Researcher: The target is a chemotaxis protein from Paenibacillus piri, possibly a single domain of it.

Target sequence: MKQVEEILEKNELYLSVMKVDEVEVYQEFQEYLIEHIASVKTINVEVQTLKQVMDESVISLQSYLDGALLEIKKLADEFYQGAGKESWNKLNQLLEALLWISQTIETVQNKQVYQNASDYKAIAASLREEFANLECALTDQDMVLTGDIIKYEIIAILDQLLGIVTTTIDNEVARHDLS

Starting minibinder sequence: MIEVMKSLIKAARKVKRKAAGEDGEPSDEDKEIMAYLDYVLENGPDEIEVIRRLHVFAQRFLQ

Computed backbone of the complex, before any changes:
Amino acid sequence: MKQVEEILEKNELYLSVMKVDEVEVYQEFQEYLIEHIASVKTINVEVQTLKQVMDESVISLQSYLDGALLEIKKLADEFYQGAGKESWNKLNQLLEALLWISQTIETVQNKQVYQNASDYKAIAASLREEFANLECALTDQDMVLTGDIIKYEIIAILDQLLGIVTTTIDNEVARHDLS
Amino acid sequence: MIEVMKSLIKAARKVKRKAAGEDGEPSDEDKEIMAYLDYVLENGPDEIEVIRRLHVFAQRFLQ
Repeated sequence: MKQVEEILEKNELYLSVMKVDEVEVYQEFQEYLIEHIASVKTINVEVQTLKQVMDESVISLQSYLDGALLEIKKLADEFYQGAGKESWNKLNQLLEALLWISQTIETVQNKQVYQNASDYKAIAASLREEFANLECALTDQDMVLTGDIIKYEIIAILDQLLGIVTTTIDNEVARHDLS
Repeated sequence: MIEVMKSLIKAARKVKRKAAGEDGEPSDEDKEIMAYLDYVLENGPDEIEVIRRLHVFAQRFLQ
């Protein structure tokens, strides 16, 4: 695996699918190979360019945001009414999702693959500010403020992000099934 | 951004533990996410790995 990854990195290519003896592996490629190395007979790989990887990611981000805003609003309302065990589990799941979204936004900003990549910088800055506000609200155990930050600040920023991502897809993602 | 997210996630998990009881000990899951964030702060994220996992990881909230 490491030799293959080094060749791909030199050519700015990324592993997409690995087929090990007719088994298709889509993630954790090294772990799967290590577990099966003694019995493996053939390995076939599919690769993607940086642009292809990022295009799939912004499509996935758009799809996630389309479904998430309602669920985020529902969670915020639970904090107004007294957070229960499920409310805290949902918040933790939301924060993990926001961690991945934030890293994705920064990657889009850093790789400069899209002409509107700089629009993501302002979104990242706004999120960082509200994440700090949310941390303070949680530390103070101010559940109304926690709900307000989620419902009004974070949702508004994510809605703006959805618009920016949609523009990226409409203008710069060239896929047959999208046009 | 990772430093802010680490502080936020740490605070949310601490409040959850207090709401469940005064024991206050981090769970194994809490320790794993903190270790991941510490690793990312020290070594930087694998940017491509991160964006490939976004959809899979984030869907947990929608379910």

Modeller: The structures and every change in binding described here are computational predictions, unconfirmed by measurement.

Researcher: What does L54A do, in the binder's third helix?

Modeller: It is predicted to strengthen binding. The leucine touches the target's Leu61, Trp100, Ile101 and Thr104, while alanine keeps only Trp100. Elsewhere, the binder's Ser7 and Arg13 gain hydrogen bonds to the target's Glu135 and Asn92. Perhaps the smaller side chain lets the whole binder settle more comfortably. This variant becomes the reference, the design to beat.

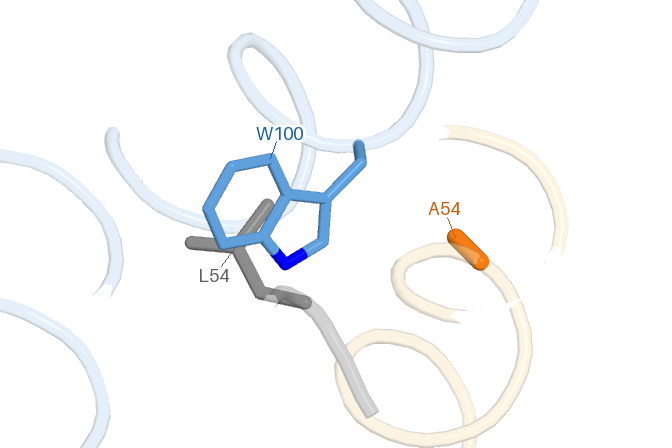
L54A beside the target's Trp100, with the old binder laid onto the new pose, the old side chain gray, the new one orange and target residues blue. Each close-up shows one of several predicted models, with close polar atoms joined by dashes; the text counts only contacts that most of the models share.

Researcher: And adding V4L/K18E/A20Q in the first helix?

Modeller: Together they are predicted to strengthen binding. Leu4 lies against the target's Arg128 and Phe131, as valine did. Glu18 hydrogen-bonds to the target's Gln141, which lysine only grazed, and Gln20 reaches the target's Lys85, where alanine had no steady contact. Any of these could contribute, and all three carry forward into the reference.

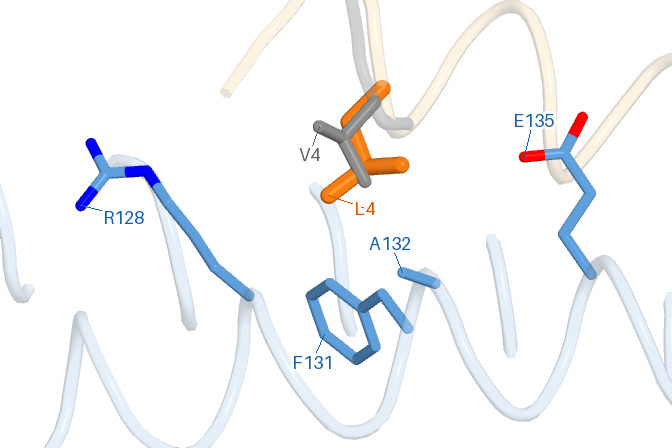
V4L with the target's Arg128, Phe131, Ala132 and Glu135.

Researcher: What about H55F, in the third helix?

Modeller: That is predicted to weaken binding sharply. Both rings rest against the target's Trp100, so the local contacts don't explain the drop. Histidine's smaller size or polar nitrogens may suit this spot better. The reference keeps His55.

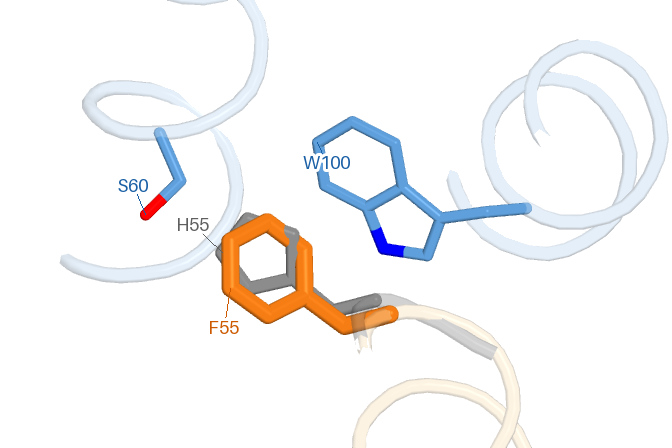
H55F with the target's Ser60 and Trp100.

Researcher: How does L4E/Q20L/H55G fare?

Modeller: A large weakening of binding is predicted. Glu4 forms a salt bridge with the target's Arg128 but gives up leucine's hydrophobic contact with Phe131. Leu20 touches the target's Lys85 and Trp88, while Gly55 leaves its Trp100 almost untouched. Lost packing against the aromatic rings of Phe131 and Trp100 is a plausible cause, though the effects are mixed together. None is kept.

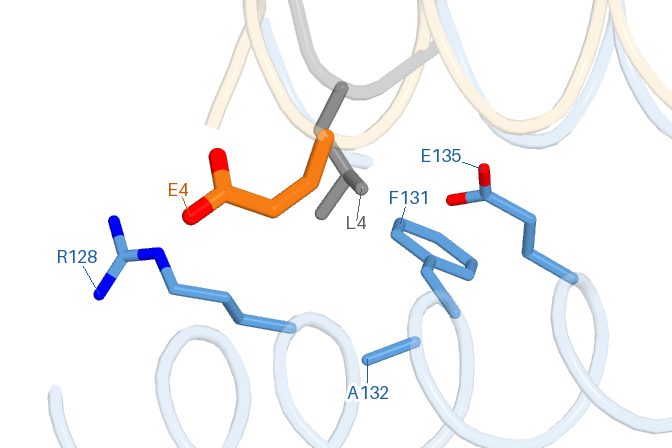
L4E with the target's Arg128, Phe131, Ala132 and Glu135.

Researcher: Take M1I/A58N, at the N-terminus and in the third helix.

Modeller: The pair is predicted to weaken binding greatly. Ile1 keeps methionine's contacts with the target's Ser102, Arg128 and Phe131, trading Glu106 for Leu127. Ala58 nestles among the target's Tyr64, Ala97 and Trp100, with a backbone hydrogen bond to Tyr64, whereas asparagine only brushes that tyrosine. A larger polar group may fit poorly there, but Ile1 could share the blame. The reference stands.

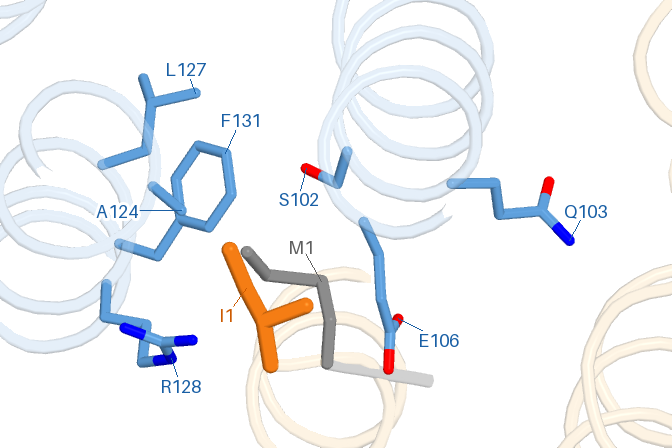
M1I with nearby target residues, including Ser102, Glu106, Leu127, Arg128 and Phe131.

Researcher: What happens with F61Q, near the C-terminus?

Modeller: Binding is predicted to weaken markedly. Phenylalanine sits among the target's Glu71, Ile72, Lys90, Gln93 and Leu94, and makes a backbone hydrogen bond with Lys90. Glutamine touches only Tyr64 and Gln93. The ring probably fills a pocket lined by hydrophobic residues and the nonpolar stems of polar ones, which an amide fills poorly. Phe61 stays.

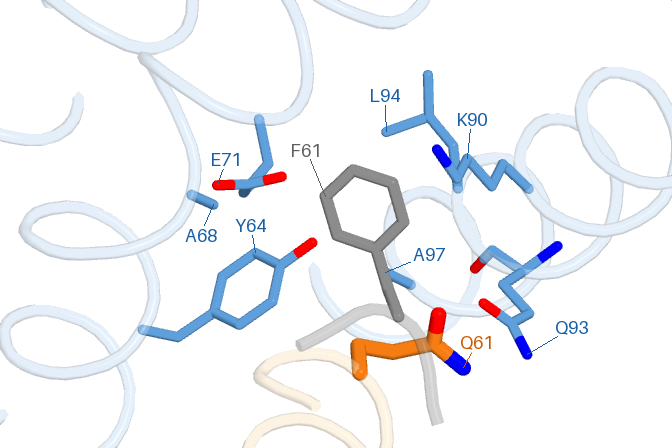
F61Q with nearby target residues, including Tyr64, Glu71, Lys90, Gln93 and Leu94.

Researcher: And R13L/V15A, in the first helix?

Modeller: This variant is predicted to strengthen binding. Arg13 is by now only loosely near the target's Asn92 and Glu96, and leucine just skims Asn92. Ala15 keeps valine's contacts with the target's Trp88 and Leu138. Nearby, the binder's Gln20 gains a hydrogen bond to the backbone of the target's Lys85. Trimming may allow a closer fit, though neither mutation can be credited alone. Both join the reference.

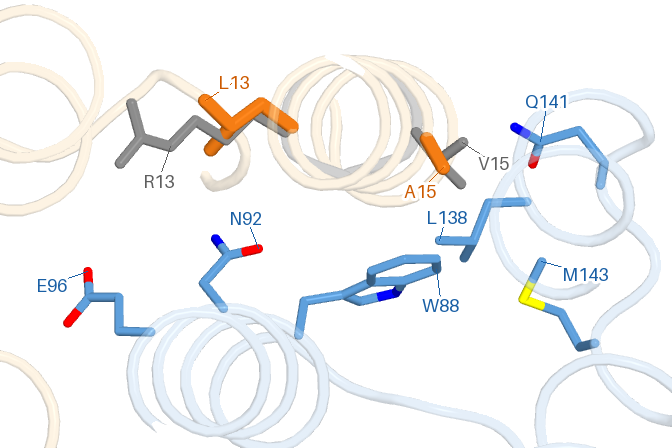
V15A and R13L with nearby target residues, including Trp88, Asn92, Glu96 and Leu138.

Researcher: What about A11G/E29R/F57W, one in each helix?

Modeller: The combination is predicted to weaken binding. Gly11 loses alanine's faint contact with the target's Glu135, Leu138 and Thr139. Arg29 removes a like-charge pairing with the target's Glu96 but scarcely reaches it. Trp57 keeps phenylalanine's contact with Glu96 and adds the target's Leu99. Glycine may destabilize the helix, but the contacts single out no cause. The reference is unchanged.

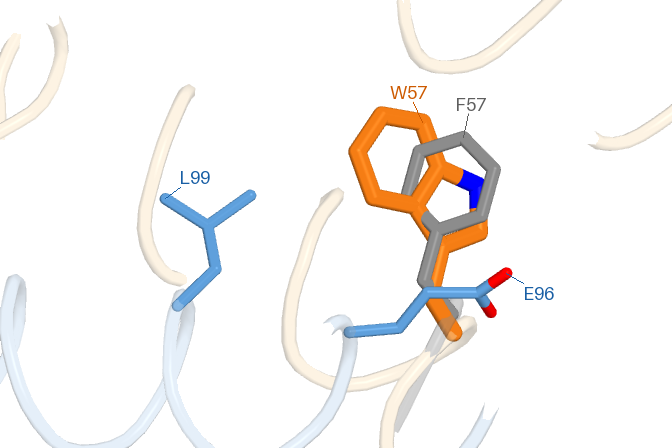
F57W with the target's Glu96 and Leu99.

Researcher: How about R60E, late in the third helix?

Modeller: It is predicted to weaken binding substantially. Either side chain leans on the target's Gln93, but glutamate brings a negative charge close to its Glu96. The binder's Glu29 is already near that residue, so added repulsion is a reasonable inference. Arg60 remains.

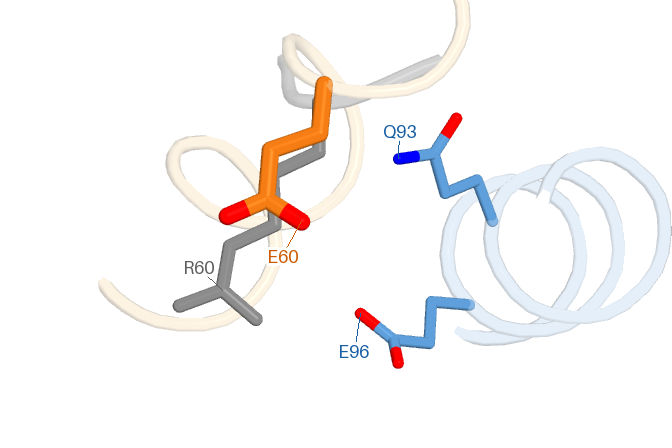
R60E with the target's Gln93 and Glu96.

Researcher: And E18P/R52Q/Q59M, in the first and third helices?

Modeller: These are predicted to weaken binding. Pro18 loses the hydrogen bond to the target's Gln141, and proline tends to disrupt helices. Arg52 hydrogen-bonds to the target's Gln48 and the backbone of its Leu15, whereas the shorter glutamine merely grazes its Val53. Met59 makes firmer contact with the target's Tyr64 than glutamine did, apparently too little to compensate. All three are dropped.

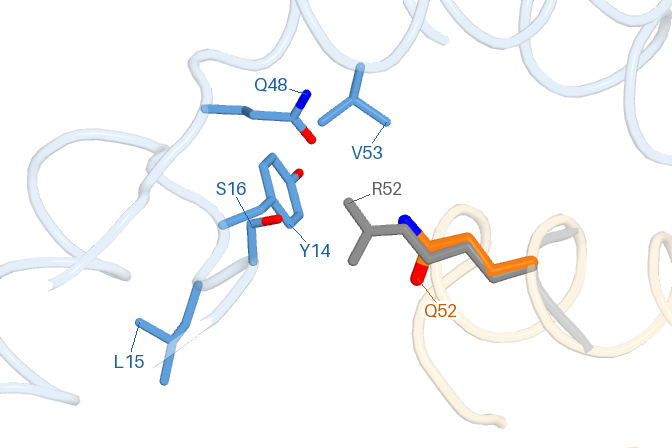
R52Q with the target's Tyr14, Leu15, Ser16, Gln48 and Val53.

Researcher: What does E29R do alone, in the second helix?

Modeller: It is predicted to weaken binding considerably. Arginine turns the like-charge pairing with the target's Glu96 into a salt bridge, while the binder's Phe57 loses contact with Glu96. The contacts don't account for so large a drop. Both variants carrying Arg29 fall behind, so reversing an apparently awkward charge need not help. The reference keeps Glu29.

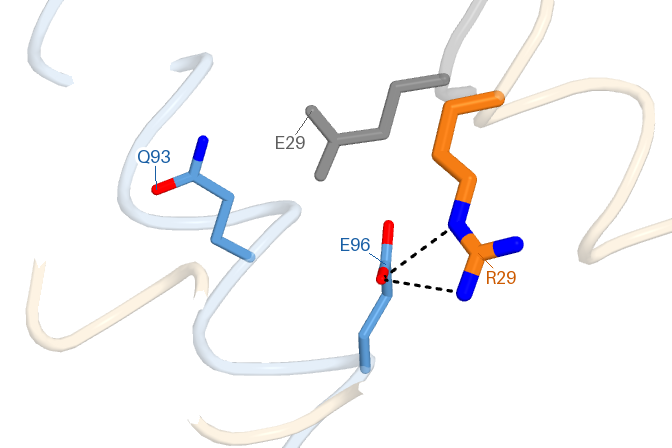
E29R with the target's Gln93 and Glu96.

Researcher: And E47K, early in the third helix?

Modeller: The mutation is predicted to weaken binding. Glutamate hydrogen-bonds to the target's Asn110, while lysine forms a salt bridge with the target's Glu9 instead. The original bond may be worth more, and a positive charge may sit uneasily near the target's Lys111. Glu47 is retained.

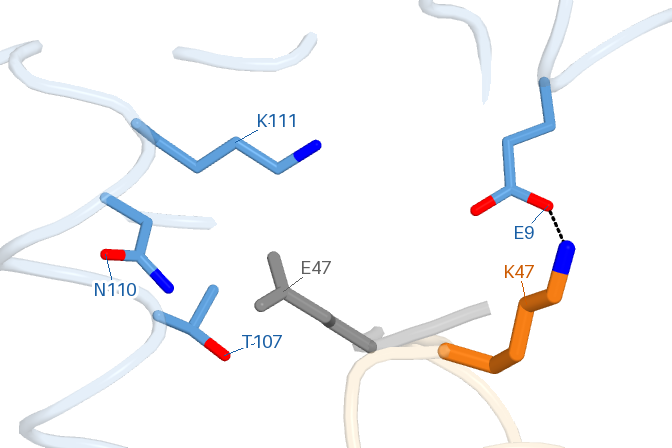
E47K with the target's Glu9, Thr107, Asn110 and Lys111.

Researcher: What about A58G, in the same helix?

Modeller: Predicted binding is essentially unchanged. Glycine keeps the backbone hydrogen bond to the target's Tyr64 but loses the methyl group's packing against Tyr64, Ala97 and Trp100. The binder's Leu62 gains contact with the target's Gly67 and Glu71, which may offset that. The methyl seems dispensable, but without a gain the reference keeps alanine.

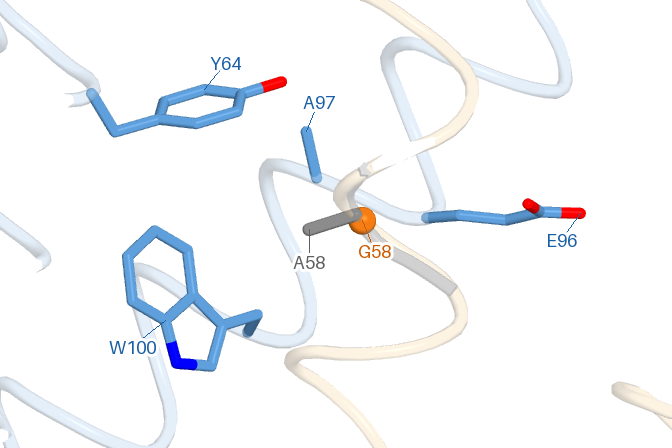
A58G with the target's Tyr64, Glu96, Ala97 and Trp100.

Researcher: How does Q20M do, at the end of the first helix?

Modeller: It is predicted to leave binding about the same. Methionine gives up the hydrogen bond to the backbone of the target's Lys85, keeps contact with Lys85 and Trp88, and adds Gly84. Extra nonpolar contact may balance the lost bond. Gln20 stays.

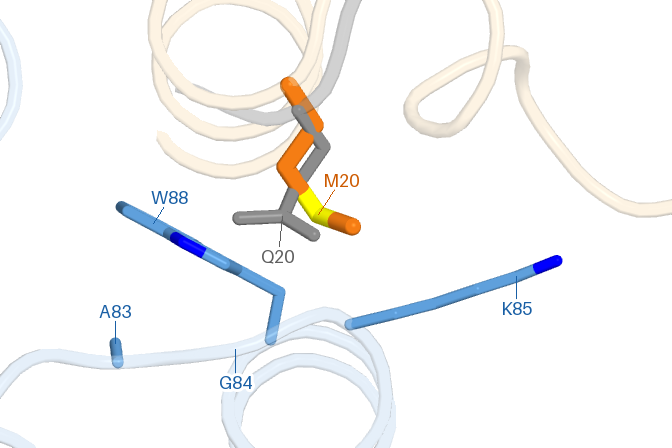
Q20M with the target's Ala83, Gly84, Lys85 and Trp88.

Researcher: And L37V/R52E, in the second and third helices?

Modeller: Together they are predicted to weaken binding. The shorter Val37 hardly reaches the target's Leu99, which leucine rests against. Glu52 has no steady contact, losing arginine's hydrogen bonds to the target's Leu15 backbone and Gln48. Both replacements of Arg52 lose those bonds, suggesting its reach and donor groups matter, although each comes with other mutations. The reference holds.

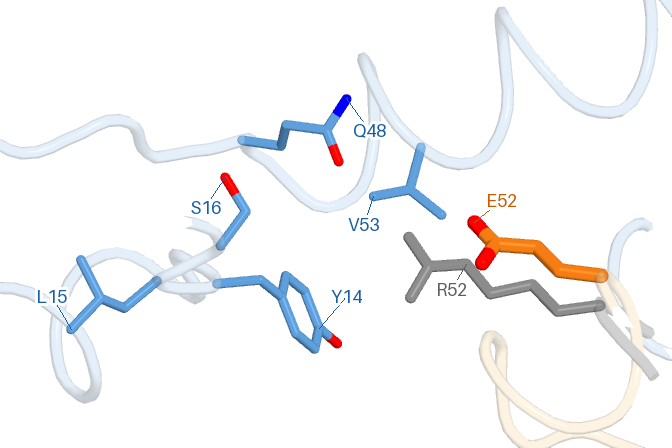
R52E with the target's Tyr14, Leu15, Ser16, Gln48 and Val53.

Researcher: What about Q20L by itself?

Modeller: No appreciable change in binding is predicted. Like methionine, leucine lies along the target's Gly84, Lys85 and Trp88 without glutamine's hydrogen bond. This tolerance suggests that the drop with L4E/Q20L/H55G comes from the other mutations, though the reference has changed since. Glutamine remains.

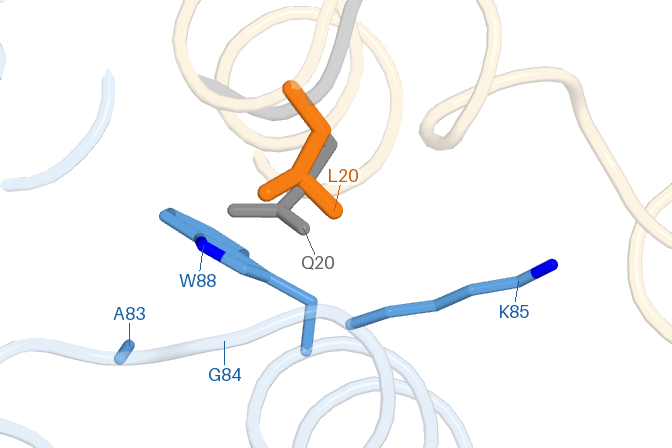
Q20L with the target's Ala83, Gly84, Lys85 and Trp88.

Researcher: And A58D, in the third helix?

Modeller: Aspartate is predicted to weaken binding severely. It only skims the target's Ser60 and Tyr64, losing alanine's backbone hydrogen bond and snug packing. With glycine tolerated and the asparagine variant also far behind, this site probably lacks room for a larger polar or charged group. Ala58 stays.

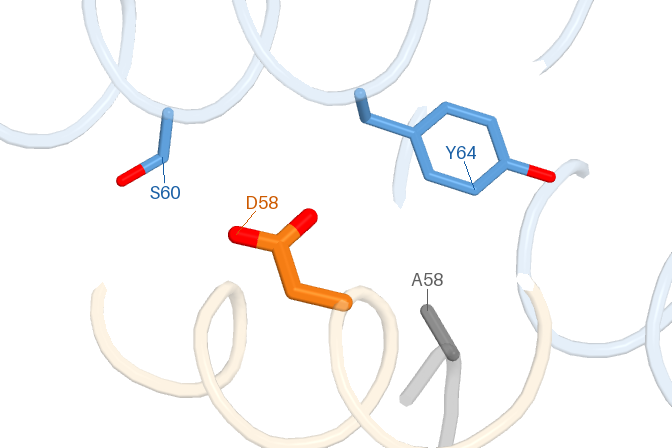
A58D with the target's Ser60 and Tyr64, the old binder laid onto the new pose.

Researcher: Which design is best overall?

Modeller: The reference carrying V4L/R13L/V15A/K18E/A20Q/L54A. It is predicted to bind far more strongly than the starting design, and its interface is modelled with confidence.

Final sequence: MIELMKSLIKAALKAKREAQGEDGEPSDEDKEIMAYLDYVLENGPDEIEVIRRAHVFAQRFLQ

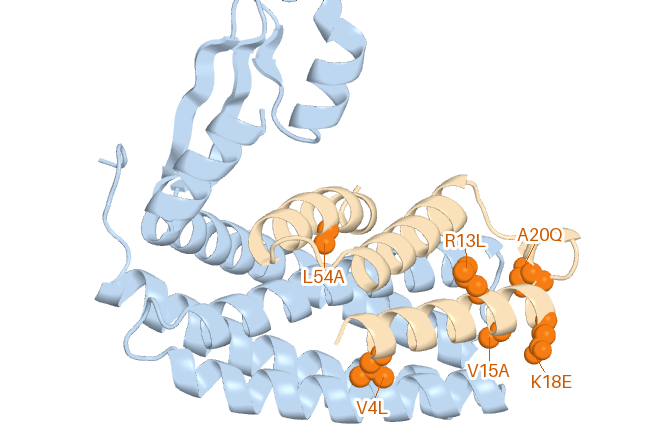
The final complex, with the target pale blue, the binder pale orange and side chains that differ from the start as orange spheres.

Researcher: What does this target want from a binder?

Modeller: The predictions favor hydrophobic contact from the first and third helices. Binder Met1, Leu4, Met5 and Leu8 gather around the target's Phe131, although the last two are never varied. Phe61 supplies a large nonpolar ring beside the target's Ile72 and Leu94. Near the target's Trp100, the predictions favor alanine at binder position 54, histidine at 55, and alanine or glycine at 58.

Among polar residues, they favor the binder's Glu47 facing Asn110, Arg60 near Glu96 and, less certainly, Arg52 reaching Gln48 and the Leu15 backbone. Leu13, Ala15 and Glu18 have support only in combination, while position 20 accepts glutamine, methionine or leucine.

They disfavor glutamine at binder position 61, phenylalanine at 55, larger polar groups at 58, and charge reversals at 29, 47 and 60, even where a new salt bridge appears.